User: The target is a cystatin domain-containing protein from Trichinella.

Target sequence: MQALAAFIFLFMAVMPEINAESSALDEAKDYIYQSDLQSGKGYFRRVLDVNEVDRSEGLSLTIDALSTTCLVSSEISLEQVYSDECPITKVEYDEIECHLKLDHSKTGQMECTYYGA

Starting binder: NPSPEERERAEAYRRQRYERLRRKMLAAIPAAGSPDAERRLRELLERFERAIAAGQPKGFYSRTLLEFLDILQ

The two are predicted to dock like this:
Amino acid sequence: MQALAAFIFLFMAVMPEINAESSALDEAKDYIYQSDLQSGKGYFRRVLDVNEVDRSEGLSLTIDALSTTCLVSSEISLEQVYSDECPITKVEYDEIECHLKLDHSKTGQMECTYYGA
Amino acid sequence: NPSPEERERAEAYRRQRYERLRRKMLAAIPAAGSPDAERRLRELLERFERAIAAGQPKGFYSRTLLEFLDILQ
């Protein structure tokens, strides 16, 4: 009896905050990866962190990112962009800040500012 | 060449970004999972404050952010 209750309580206590932040971070990673694929040029960008997440009118957030060493190619997966095969680099830019705004239908705009090395 | 107004806006955005990272580090200190993580966070925050006071060396923001995320692992 007590072991079952402890499992249920522990399981419930762990999940809520990870899911909320993980979801926004994952959405940002996917958006930037798809944006890089669509551009077809330059280096894949890796999202480091997201900030000021607001879901009241869809999704609005600020992204901290850096370039990787991997040239954009359809043969490189999202998972590979976040692997040791594509380490981050600051050769061209020492930080990238993007403002992403998606409406409820996931149609979005993103504006990025690049800070040079 | 940017106007005086454009320069002021750029500086304000820069200050907001630094304040945001400062708040994250300050919030992480009481939530640190070990005394070692707490010490590393306090030392990182001190270095960040010194870098700001010393004229904001290039790359200090992303270097601070990367170390912060490393400590949280």

All structures and binding outcomes here are computed predictions, not measurements.

For round 1, my claim is that the binder mutation L69M improves on the starting design, our reference. Agree or disagree?

Model: Disagree; it is predicted to bind worse. Binder L69, in helix 3, rests against target L48, and with methionine there the complex cannot be modelled reliably. A branched leucine may suit this hydrophobic spot better than a flexible chain.

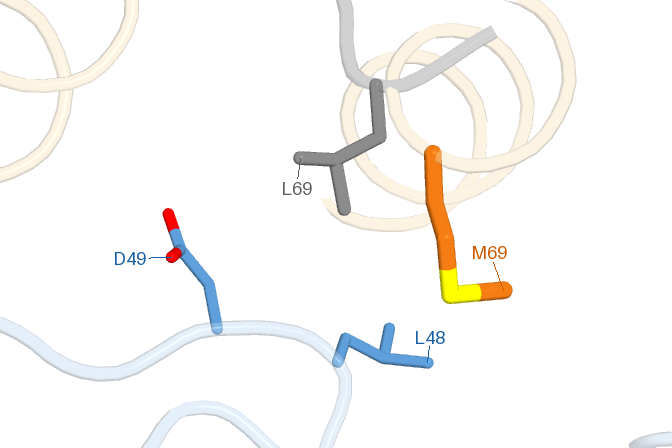
L69M beside target L48 and D49, with the old side chain gray, the new one orange and target residues blue. Each close-up shows one of several predicted models, with close polar atoms joined by dashes; the text follows the consensus of the predictions, so the two can differ.

User: Give a verdict on E11R in round 2: tighter, looser or the same?

Model: About the same, by prediction. Neither side chain makes a lasting target contact from this helix 1 position, which probably explains why reversing the charge matters so little. The reference keeps E11.

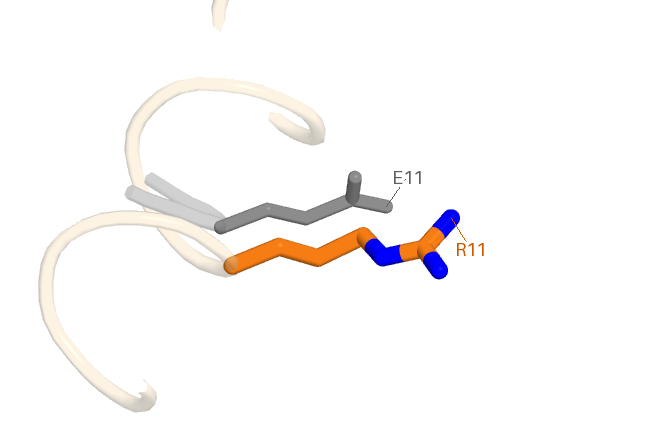
E11R, with no target residue near enough to draw.

User: Would R63L disrupt binding in round 3?

Model: No, predicted binding looks undisturbed. Leucine removes a helix 3 positive charge near target K90, and binder L66 gains contact with target L66, but binder S62 loses its hydrogen bond to K90. These effects may cancel, and the reference stands.

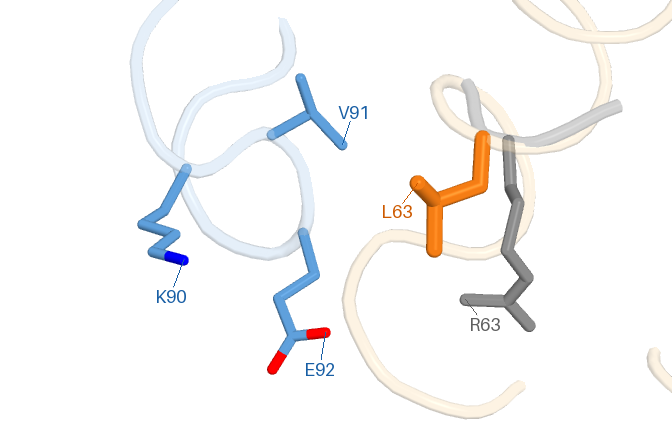
R63L with target K90, V91 and E92.

User: In round 4, I claim Y13S beats the reference. Do you agree?

Model: Yes, it is predicted to bind better. Binder Y13, in helix 1, has no stable target contact, while serine grazes target E97 and Y115. Binder L69 also comes against target D49. A smaller side chain may let the helix settle, though such light contacts explain little. Y13S joins the reference.

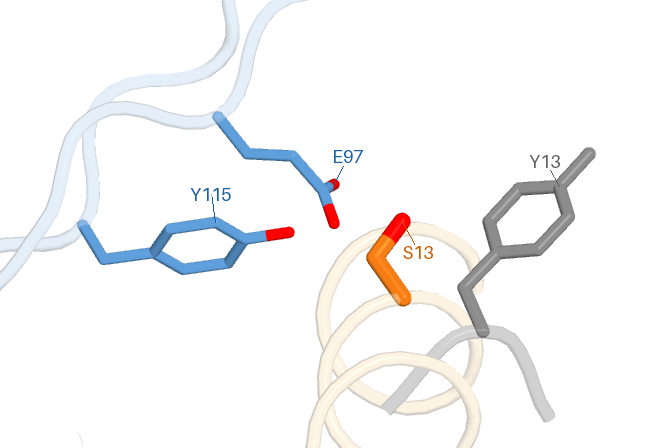
Y13S with target E97 and Y115.

User: Round 5 is R20K/R63W. Tighter, looser or the same?

Model: Far looser in the prediction, with no dependable bound arrangement. Binder R20, in helix 1, lies against target N51 and E52 and forms a salt bridge with E97, while binder R63 sits near target K90. Lysine may lack arginine's reach, or tryptophan may be too bulky; the pair cannot separate these possibilities.

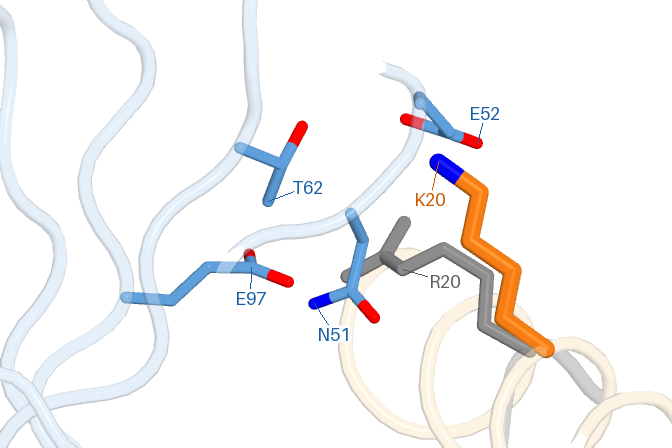
R20K, superimposed on the earlier design's pose, with target N51, E52, T62 and E97.

User: Does R63A disrupt binding in round 6?

Model: No, modelled binding is about equal. Alanine removes the like charge beside target K90 and only brushes that residue. As with leucine, relieving the repulsion seems insufficient alone, so the reference keeps R63.

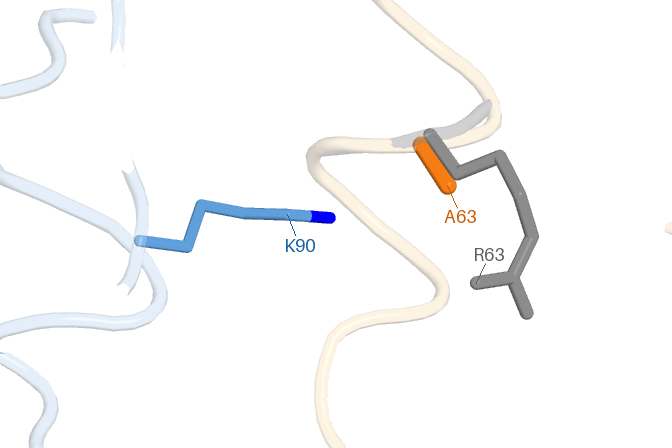
R63A beside target K90.

User: My claim for round 7 is that L69Y makes a better binder. Agree or disagree?

Model: Disagree; its predicted binding is worse. Tyrosine hydrogen-bonds to target D49 and stays against it, but gives up leucine's packing with L48. Binder Q16 gains a hydrogen bond to target E52, yet binder R20 leaves E52, and binder K24 and S62 lose hydrogen bonds to the target's V50 backbone and K90, respectively. The large ring may shift the interface.

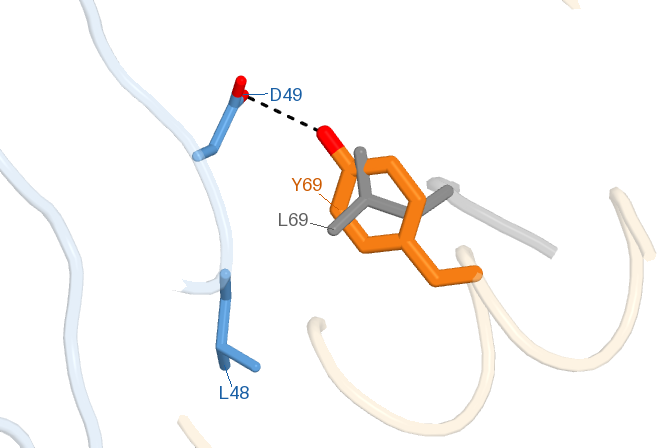
L69Y with target L48 and D49.

User: What is the verdict on A27G/L66I in round 8?

Model: Much the same computed binding, so neither mutation is kept. Binder position 27, in helix 1, has no persistent target contact either way. In helix 3, binder L66 touches target L48 and I88, whereas isoleucine retains only I88. Staying hydrophobic may be enough there.

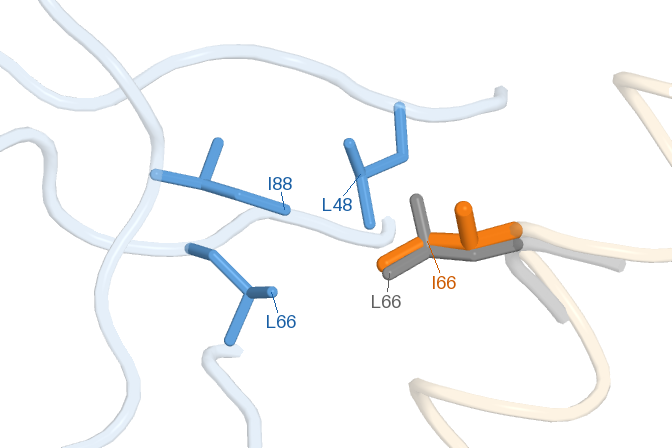
Binder L66I with target L48, L66 and I88.

User: Would K24Q disrupt binding in round 9?

Model: Yes, it is predicted to disrupt binding severely. From helix 1, binder K24 forms a salt bridge with target D49 and hydrogen-bonds to N51 and the V50 backbone. With glutamine, no convincing complex emerges. Glutamine can donate hydrogen bonds but is shorter and neutral, suggesting that charge, reach or both matter.

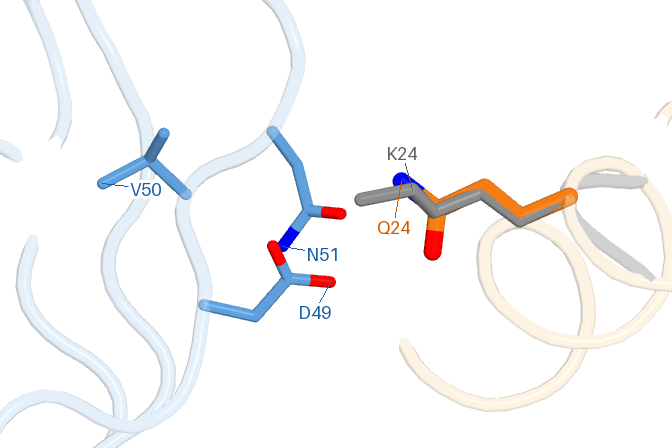
K24Q, overlaid on the earlier design's pose, with target D49, V50 and N51.

User: For round 10, I claim S13M/K24R outdoes the reference. Agreed?

Model: No, it is expected to bind worse. Methionine trades serine's faint contacts with target E97 and Y115 for packing against T113. Arginine forms salt bridges with target D49 and D64 but loses lysine's hydrogen bonds to V50 and N51. The binder's S62 backbone gains a hydrogen bond to target D94, while binder R20 and L65 lose packing with target E52 and L48, respectively. Positive charge alone may not suffice at 24, though methionine could also be responsible.

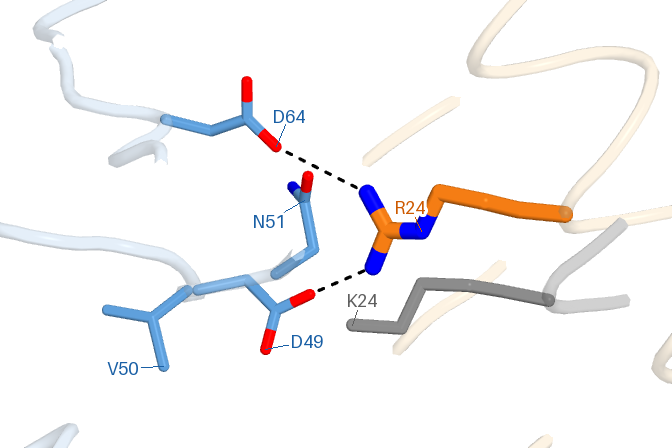
K24R with target D49, V50, N51 and D64.

User: Round 11 brings L65N. Tighter, looser or unchanged?

Model: Much looser, as modelled. Binder L65, in helix 3, nestles against target L48 and D64, and the asparagine variant cannot be placed with confidence. A polar amide is probably a poor cover for the hydrophobic L48.

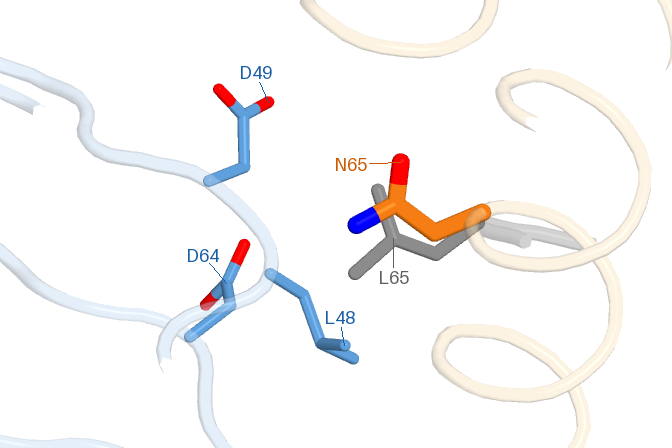
L65N with target L48, D49 and D64.

User: Would R20F/L69M interfere with binding in round 12?

Model: Yes, predicted binding is far worse, without a reliable docked structure. Phenylalanine cannot reproduce binder R20's salt bridge to target E97, and methionine replaces the leucine lying against target L48 and D49. L69M is already unfavorable in the starting design, so R20F cannot take all the blame.

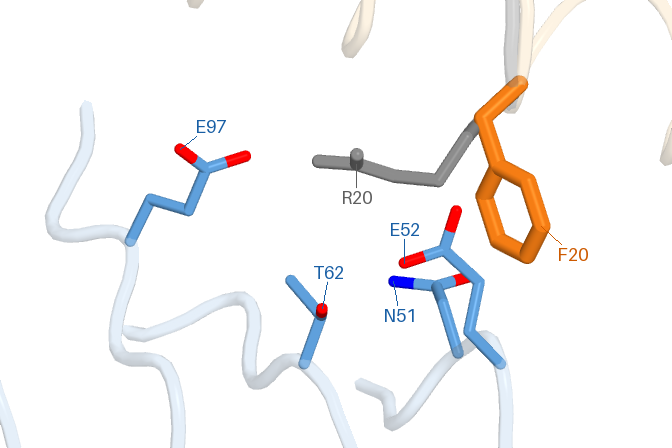
R20F, placed on the earlier design's pose, with target N51, E52, T62 and E97.

User: The claim in round 13 is that P57F/R63A improves on the reference. Agree or disagree?

Model: Agree, it is predicted to bind better. Binder P57, in a loop, has no steady partner, while phenylalanine lightly touches target D94. Alanine again removes the charge near target K90. The binder's G59 backbone gains a hydrogen bond to D94, and its Y61 packs against target D64, although its S62 loses the bond to K90 and its L69 leaves target D49. Since R63A alone changes little, P57F appears to matter, by itself or together with alanine. Both enter the reference.

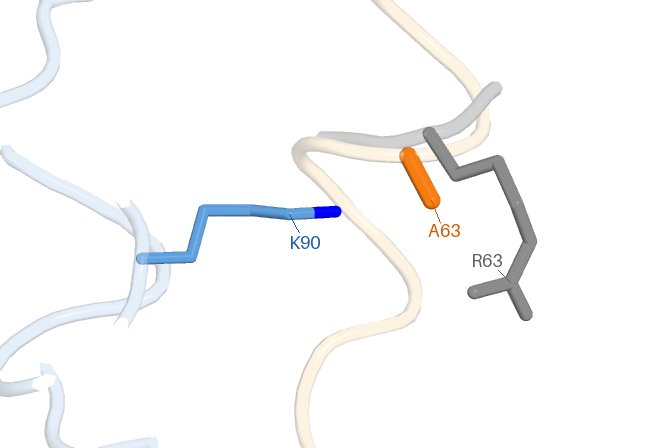
R63A next to target K90.

User: And your verdict on F60L in round 14?

Model: Tighter, by prediction, so the reference takes F60L. Both side chains only skim target D94 from helix 3, and binder G59 and S62 each lose a backbone-mediated hydrogen bond with D94. The contacts do not explain this gain.

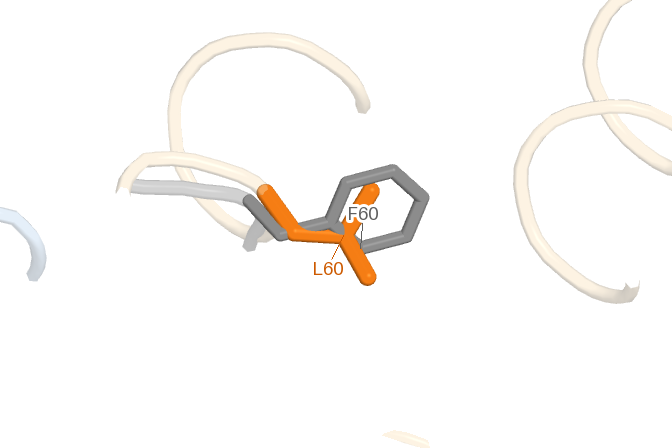
F60L, with no target residue close enough to show.

User: Would S62K disrupt binding in round 15?

Model: Yes, computed binding falls sharply. Binder S62, in helix 3, fits against target L66, K90 and D94 and hydrogen-bonds to D94. Lysine keeps contact with L66 and D94 and reaches the target backbone at T89, E92 and Y93. However, binder K24 loses its bond to target V50, and binder L66 leaves target L48. A long, positive side chain near K90 may push the binder out of position.

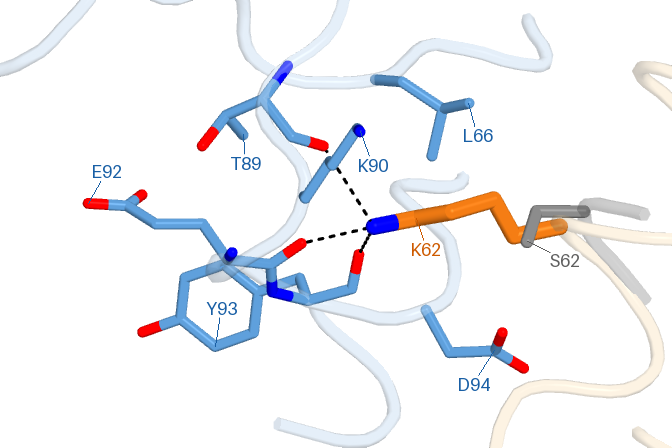
S62K with target L66, T89, K90, E92, Y93 and D94.

User: In round 16, I claim K24S/S62R binds better than the reference. Do you agree?

Model: No, it is predicted to bind far worse, and no trustworthy pose results. Serine at 24 cannot make lysine's salt bridge to target D49, while arginine at 62 brings bulk and charge beside target K90. Both resemble earlier unfavorable mutations, so either could contribute.

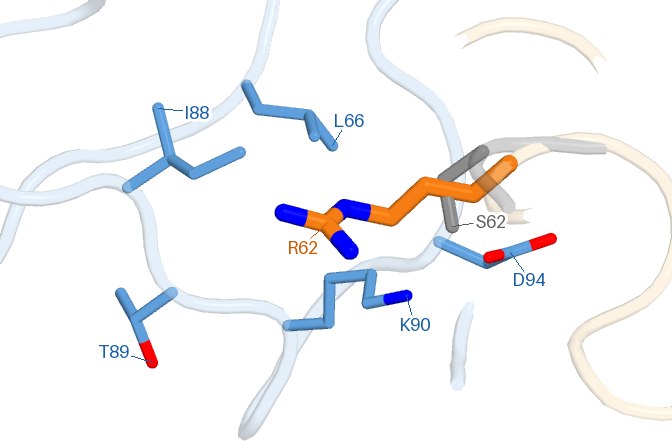
S62R, mapped onto the earlier design's pose, with target L66, I88, T89, K90 and D94.

User: Which design ranks best overall?

Model: The one carrying Y13S/P57F/F60L/R63A. It is predicted to bind far better than the start, with a confidently modelled interface.

Its sequence: NPSPEERERAEASRRQRYERLRRKMLAAIPAAGSPDAERRLRELLERFERAIAAGQFKGLYSATLLEFLDILQ

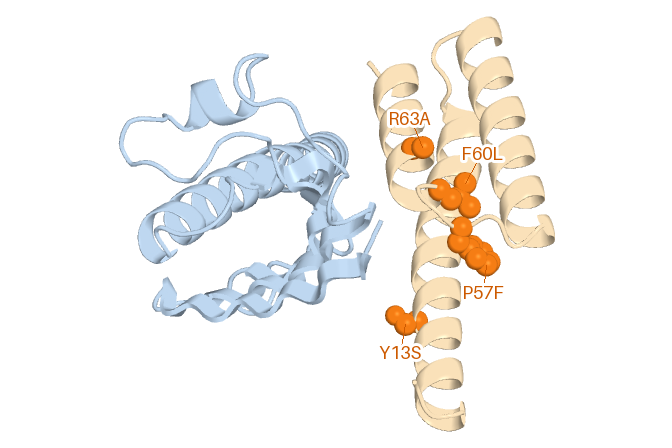
The whole final complex, with the target pale blue, the binder pale orange and side chains that differ from the start as orange spheres.

User: What does this target want from a binder?

Model: The predictions favor positive side chains on helix 1 facing the target's acidic strands. Binder R17 pairs with target E95, R20 with D64 and E97, and K24 with D49, where lysine also hydrogen-bonds to V50 and N51. R17 is never varied and R20 changes only alongside other mutations, so their individual importance is less certain.

On helix 3, they favor leucines at binder 65 and 69 against target L48, and leucine or isoleucine at 66 against target I88. Binder Y61, also never varied, meets target D64 and E95, while a small serine at 62 bonds to target D94. At the margins, they favor binder S13, L60, and F57 combined with A63.

They argue against replacing binder K24, making 65 polar, putting methionine or tyrosine at 69, or placing a long, positive side chain at 62, even when it adds hydrogen bonds.